The target is a bacterial CheW-like domain-containing protein.

Target sequence: MNRSAQLLVFTLDEQRYALSLDLVERVVRAVAVTPLPDAPEIVLGIINVQGRIVPVINMRNCFRLQDKKLRPSDQFIILATARRTFALAVDAVLGVVKCPSGGVVSTGDILPRMERVEGVMILADGMILISDIEKILSLGDETALNDRLKEFGDLNAEVGDELPEQVNEQ

Starting minibinder sequence: MSEEIKQLIELAEKMQEHQEIMMDILQELKKEAKKNNDEEGEEIVKIVFAMQKELRKIFFKFLEQLVRLLLKLKKKNQ

Here is the predicted structure of the unmutated complex.
């Protein structure tokens, strides 16, 4: 049985990465991120997406790239996984590519293991690194993030102050 | 798979690990230089970061060609 996968392609420092389009809720331009005190290092903070508080992941940290300040030209990829909704901060989203069945080279065979990469797609114009979304947040990071989000919610409820919506229905 | 090919894959994996460690160390040195108001140190770290970014591009190109070679060799042995 042949399967086709659609992948959303994005960049970090001009290197192409991809992830399954099935997980993508939407892509938006970067908005101001509210810091979340004592959150895991890979969490930039939070944003409000249609009334939901969504953590923003620093993809540069995930791939051990040089840290830099978020720019208005950066983009957020909002993902809905079985575990949670979160956003990925990336340099740019390039579009969607179709990966034919058997077009992915998995890590651990003839591809060196790379942290948070599950495989690569070799195209005529170069290599695209396929991100392992399930490994972006460790169990420890998930737990710490949940605790910080509860603390944020409790403090806002007590003072009657809520984060204004930052991402609207397109 | 030949022993030389296994060694090549293993060396490529170590190269990737060393690049990741280098980036972590440079990030810590950047934080330290900024904390100490060390302007010369900040400039040196900035230059080394830029050089590392270019080396990473070359490494990914090397990795792409290595994977193409190994896929070709794997097909030949089928």
């Amino acid at each position: 049985m042949n399967r086709s996968a659609q992948l959303l392609v994005f960049t970090l420092d001009e290197q192409r990465y991809a992830l399954s389009l099935d997980l993508v809720e939407r892509v938006v331009r970067a908005v101001a991120v509210t810091p979340l005190p004592d959150a895991p290092e890979i969490v930039l903070g939070i944003i409000n997406v249609q009334g939901r508080i969504v953590p923003v992941i620093n993809m540069r940290n995930c791939f051990r790239l040089q840290d830099k300040k978020l720019r208005p030209s950066d983009q957020f990829i909002i993902l809905a996984t079985a575990r949670r909704t979160f956003a990925l901060a990336v340099d740019a989203v390039l579009g969607v590519v179709k990966c034919p069945s058997g077009g992915v080279v998995s890590t651990g065979d003839i591809l060196p293991r790379m942290e948070r990469v599950e495989g690569v797609m070799i195209l005529a114009d170069g290599m695209i690194l396929i991100s392992d979304i399930e490994k972006i947040l460790s169990l420890g990071d998930e737990t710490a993030l949940n605790d910080r989000l509860k603390e944020f919610g409790d403090l806002n409820a007590e003072v009657g102050d809520e984060l204004p919506e930052q991402v609207n229905e397109q | 798979m030949s022993e030389e090919i296994k060694q090549l894959i293993e060396l490529a994996e170590k190269m990737q690990e060393h690049q990741e460690i280098m980036m972590d160390i440079l990030q810590e040195l950047k934080k330290e230089a900024k904390k100490n108001n060390d302007e010369e140190g900040e400039e040196i770290v900035k230059i080394v970061f830029a050089m590392q970014k270019e080396l990473r591009k070359i490494f990914f190109k090397f990795l792409e060609q290595l994977v193409r070679l190994l896929l070709k060799l794997k097909k030949k042995n089928q």

All structures here are models, so every effect on binding is a prediction rather than a measurement.

Design 1, L63F+R68A+K74S, is predicted to bind far worse than the starting baseline. On the binder's second helix, Leu63 sits against the target's Pro112, Met114 and Met127, Arg68 lies on target Ile122 and hydrogen-bonds to the Leu123 backbone, and Lys74 pairs with target Asp109. The variant has no reliable docked position, so the cost cannot be divided among the changes.

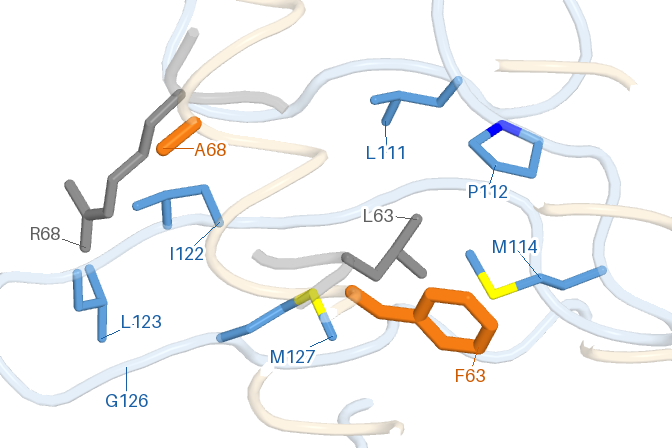
L63F and R68A near target Met114, Ile122, Leu123 and Met127, with old side chains in gray, new ones in orange and target residues in blue. The close-ups each come from a single predicted structure, whose polar contacts are dashed; some don't hold up in repeat predictions, and the text doesn't count them.

Design 2 makes Q27D+R56D+E64A, and computed binding goes down sharply. In the baseline, binder Gln27 grazes target Gln66 and Asp67, Arg56 rests on target Leu65, and Glu64 covers target Gly126 and Met127. The changes put an acid near Asp67 and shorten both packing side chains. Any of these could matter, but the modeled complex is too uncertain to tell.

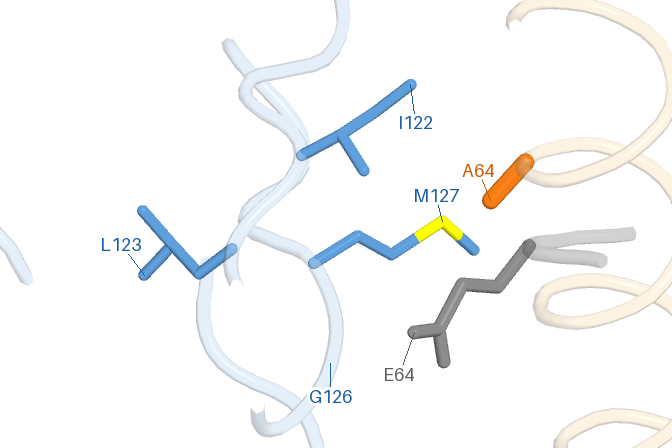
E64A beside target Ile122, Leu123, Gly126 and Met127.

With F60N, design 3 performs about like the baseline in silico. The binder's Phe60 ring lies against target Gln15, Met127 and Leu129. Asparagine trades that packing for a hydrogen bond to Gln15, while binder Arg56 gains one to the target's Arg64 backbone. The polar gains may offset the lost ring.

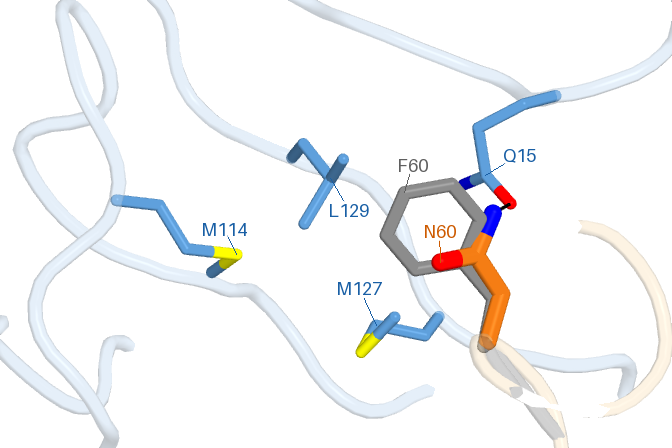
F60N among target Gln15, Met114, Met127 and Leu129.

For design 4, E20L+E64V+R68K, the predicted effect is negative. Glu20, on the binder's first helix, forms a salt bridge with target Arg64, though it also sits near the like charge of target Glu115. Leucine removes that charge, while the other changes alter the binder's contacts along target Ile122 to Met127. No clear binding mode emerges to show which change is costly.

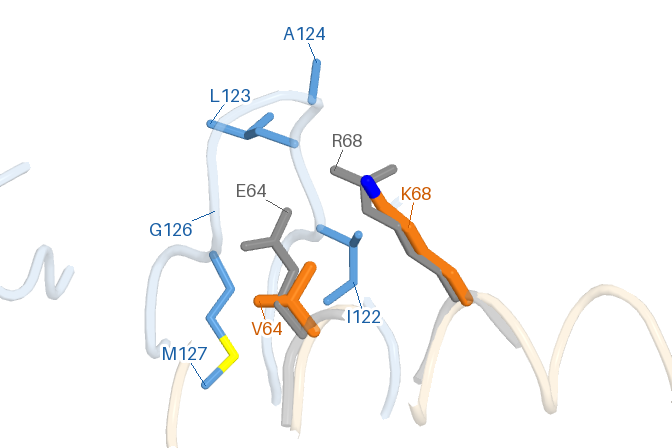
E64V and R68K alongside target Ile122, Leu123, Gly126 and Met127.

Design 5 carries E64R alone and underperforms in silico. Binder Glu64 packs against target Gly126 and Met127, whereas the arginine variant cannot be placed with confidence. This isolates position 64 as sensitive. Glutamate's size or charge may suit this spot, although the contacts do not distinguish the two.

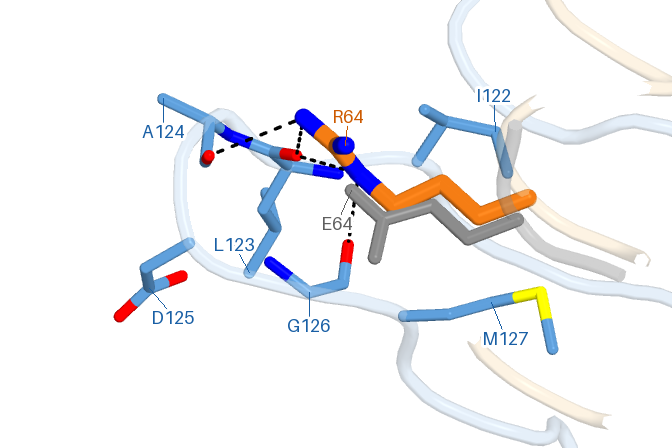
E64R next to target Asp125, Gly126 and Met127.

K57M, in design 6, leaves computed binding essentially level. Lys57 on the binder's second helix forms a salt bridge with target Glu14, and methionine only brushes target Asp13 and Glu14. The bridge appears dispensable, as ion pairs exposed to water often are.

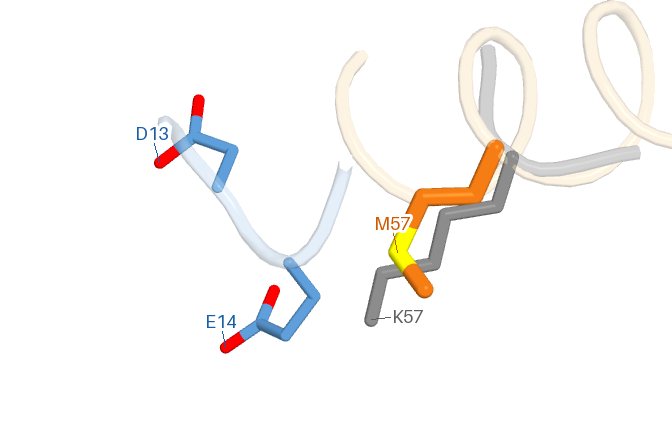
K57M near target Asp13 and Glu14.

Design 7, Q16I+D24E+R68W, underperforms by a wide margin in silico. Binder Gln16 normally touches target Met114, Asp24 pairs with target Arg64, and Arg68 bonds to the target's Leu123 backbone. A branched side chain, a longer acid or a bulky indole could each disturb the fit, but there is no dependable model of the new contacts.

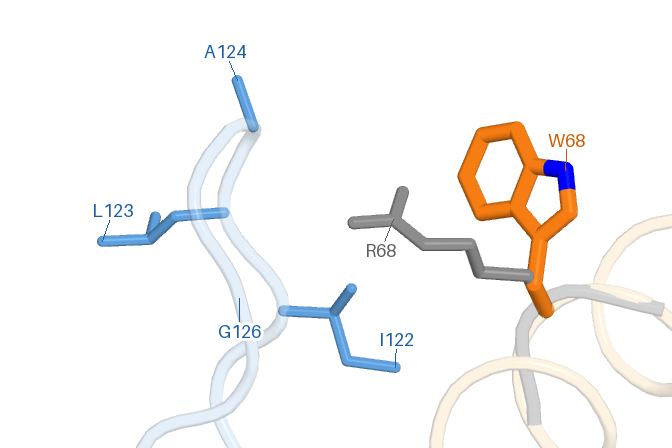
R68W by target Ile122, Leu123, Ala124 and Gly126.

The predicted effect of K53R in design 8 is neutral. Binder Lys53 both packs against target Asp13 and forms a salt bridge with it. Arginine keeps the packing without the bridge, which suggests that this ion pair also contributes little.

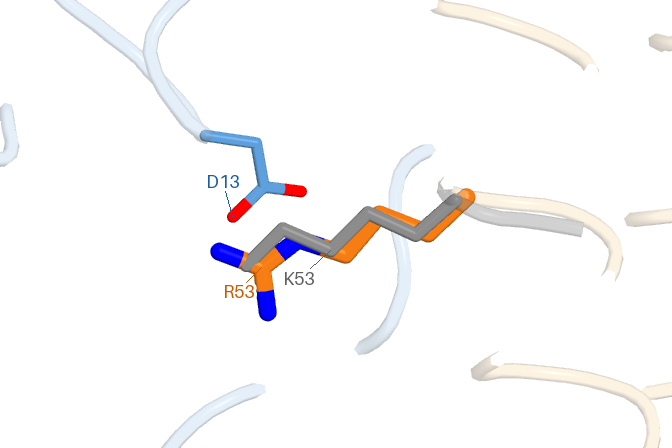
K53R beside target Asp13.

Design 9 combines K53R+R68T and is predicted to bind about as well as the baseline. This time binder Arg53 bridges to both Asp13 and Glu14 of the target. Binder Thr68 loses the hydrogen bond to the target's Leu123 backbone and scarcely reaches Ile122. Arg68 therefore seems replaceable, although the added salt bridge could be masking a cost.

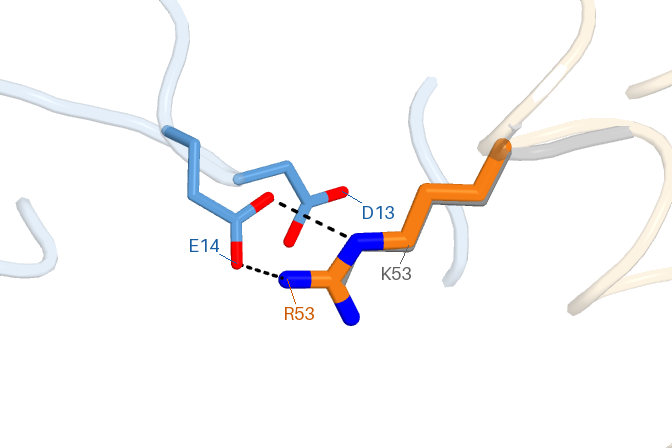
K53R with target Asp13 and Glu14.

Computed binding goes down for design 10, E64T+R68I. Shorter, branched side chains replace the binder residues lying on target Ile122, Gly126 and Met127, and the docking becomes uncertain. Position 64 is the likelier culprit, since every replacement there has accompanied a predicted loss, but Ile68 is not tested separately.

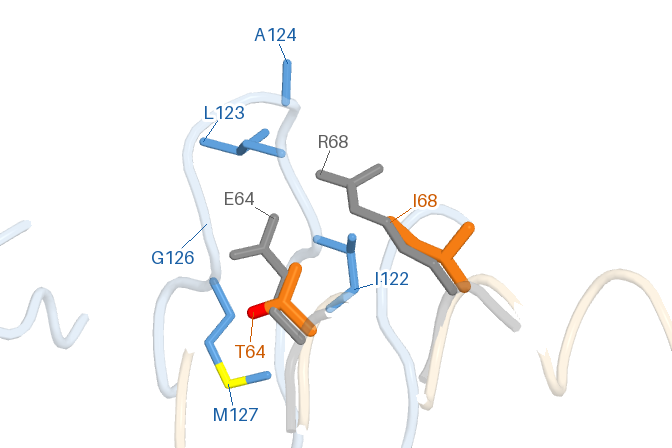
E64T and R68I near target Ile122, Leu123, Gly126 and Met127.

Design 11, E20M+F49Y+L63F, is predicted to bind worse. The changes remove the binder's Glu20 salt bridge to target Arg64, add a hydroxyl to the ring against target Gln66, and enlarge the residue facing target Pro112, Met114 and Met127. The models settle on no convincing arrangement. As in design 1, Phe63 may crowd its site, but it never appears alone.

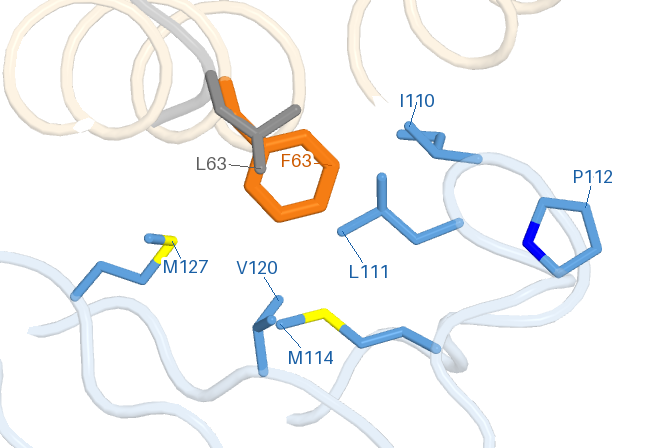
L63F amid target Leu111, Pro112, Met114 and Met127.

Design 12 introduces K46E, and the predicted effect is positive. Lys46, on the binder's second helix, has no lasting contact with the target, whereas glutamate hydrogen-bonds to target Gln66. A carboxylate is a good acceptor for the glutamine amide, and this added bond plausibly explains the gain. K46E enters the baseline.

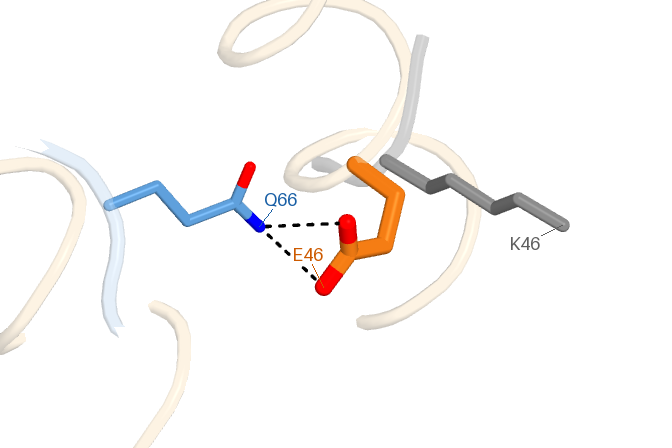
K46E next to target Gln66.

With E20N, design 13 outperforms that baseline in silico. Binder Asn20 still packs against target Arg64, but both the salt bridge and the like-charge approach to target Glu115 are gone. Relief of repulsion may outweigh the lost pair. Leucine and methionine also remove the charge, but their accompanying changes in designs 4 and 11 prevent a fair comparison. E20N is carried forward.

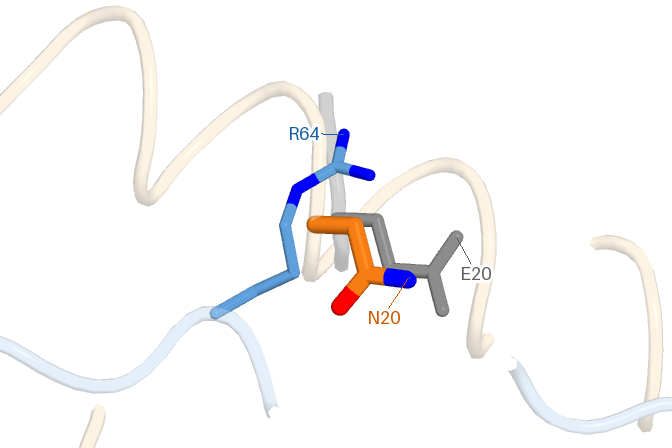
E20N beside target Arg64.

For design 14, E13D+F60N+V67F, computed binding goes up. Binder Val67 touches target Val105 and Ile122, and phenylalanine extends that contact to Leu111 and Val120. Binder Asp13 gives up glutamate's salt bridge with target Arg113, but retains the Pro112 and Arg113 packing and the backbone hydrogen bond, and adds Leu111. Binder Asn60 bonds to target Gln15 and touches Met127, without the ring's contact with Leu129.

Elsewhere, binder Gln16, Glu17 and Asn20 engage target Arg113, while Ile9 and Leu63 lose target Pro112 and Gln27 loses target Asp67. Fuller coverage of the hydrophobic patch by Phe67 is an attractive explanation, but neither V67F nor E13D is isolated, and F60N alone was neutral on the earlier baseline. All three join the baseline.

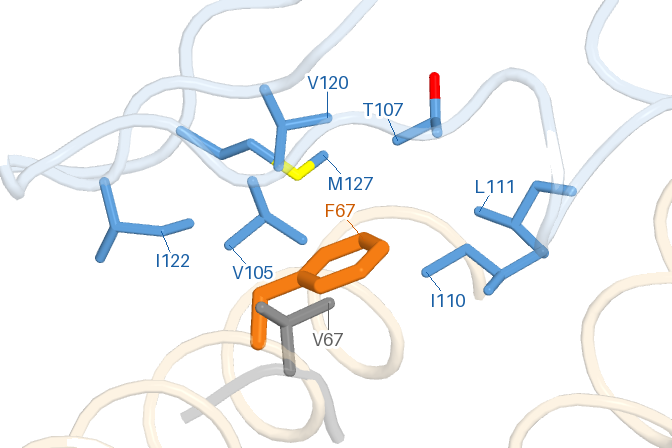
V67F among target Val105, Leu111, Val120 and Ile122.

Design 15, H18F+Q27K, is predicted to bind better. Both changes lie on the binder's first helix. Position 18 makes no steady target contact before or after, while Lys27 gains a hydrogen bond to the target's Leu65 backbone that Gln27 lacks. Binder Leu63 picks up target Met114, Phe67 adds target Thr107 and Ile110, and Lys57 loses its bridge to target Glu14. Lys27 offers the more direct explanation, though Phe18 could act through the binder's fold. Both changes are kept.

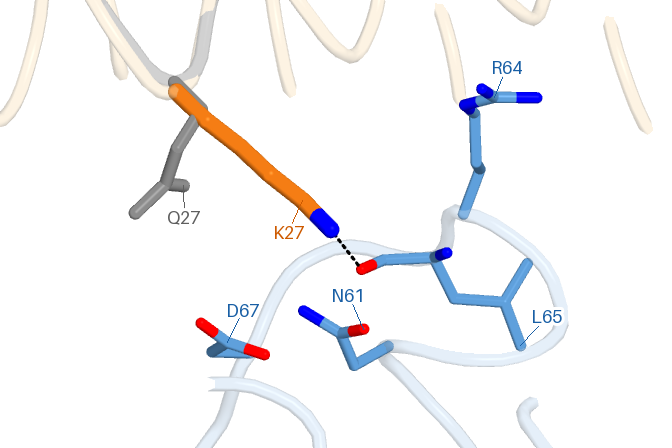
Q27K near target Asn61, Arg64, Leu65 and Asp67.

In design 16, D13V+M23S, the predicted effect is negative. Binder Asp13 lies along target Leu111 to Arg113 and bonds to the Arg113 backbone, whereas valine cannot make that side-chain bond and only skims Ile110 and Leu111. Binder Met23 spans target Arg64, Leu65 and Gln66, but serine reaches only Arg64, albeit with a backbone hydrogen bond.

Binder Glu17 and Asp24 also lose their packing on target Arg113 and Arg64, respectively, and Lys27 swaps its Leu65 bond for a salt bridge to target Glu41. Binder Leu63 gains target Leu111, but the first helix seems to lose its hold on both target loops. Either change could be responsible, and neither is retained.

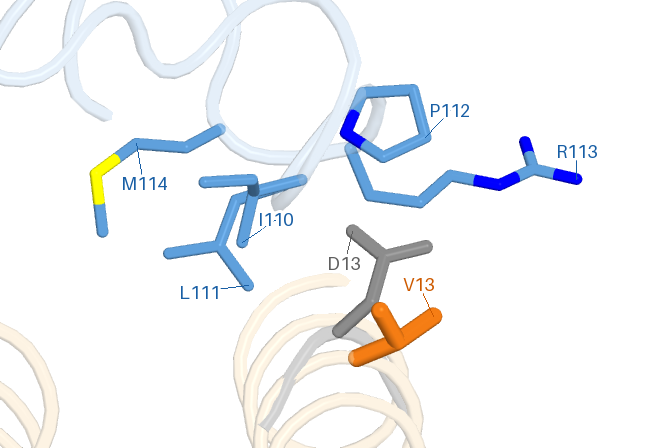
D13V beside target Ile110, Leu111, Pro112 and Arg113.

Design 15 is the best overall and is predicted to bind far better than the start. It carries E13D+H18F+E20N+Q27K+K46E+F60N+V67F.

Final sequence: MSEEIKQLIELADKMQEFQNIMMDILKELKKEAKKNNDEEGEEIVEIVFAMQKELRKIFNKFLEQLFRLLLKLKKKNQ

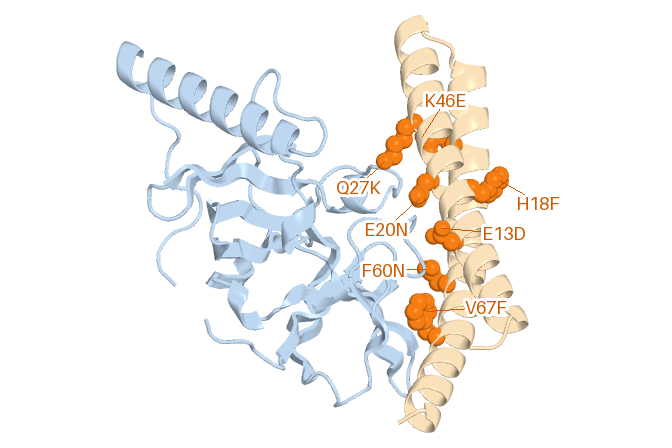
The whole final complex, with the target in pale blue, the binder in pale orange and side chains that differ from the start as orange spheres.

The predictions favor a binder that covers the target's hydrophobic patch and makes polar contacts with the neighboring loops. In the best model, binder Phe67 spreads over target Val105, Ile110, Leu111, Val120 and Ile122, flanked by the aliphatic Ile9, Leu63 and Leu71. Binder Glu64 belongs against target Gly126 and Met127, and Arg68 supplies a backbone bond that may be optional.

At the target's Arg113 loop, the models favor a short acid at binder position 13, supported by Gln16, Glu17 and a neutral amide at 20. Along target Arg64 to Gln66, they favor the long Met23, the acidic Asp24, backbone hydrogen-bond donors at 27 and 56, and an acceptor at 46 for Gln66. Binder positions 53, 57 and 60 look more forgiving.

The changes best avoided are replacing binder Glu64, especially with arginine, and putting an acid at position 20 near target Glu115. Phenylalanine at 63, and valine at 13 together with serine at 23, also accompany weaker predicted binding, though their individual effects remain unresolved.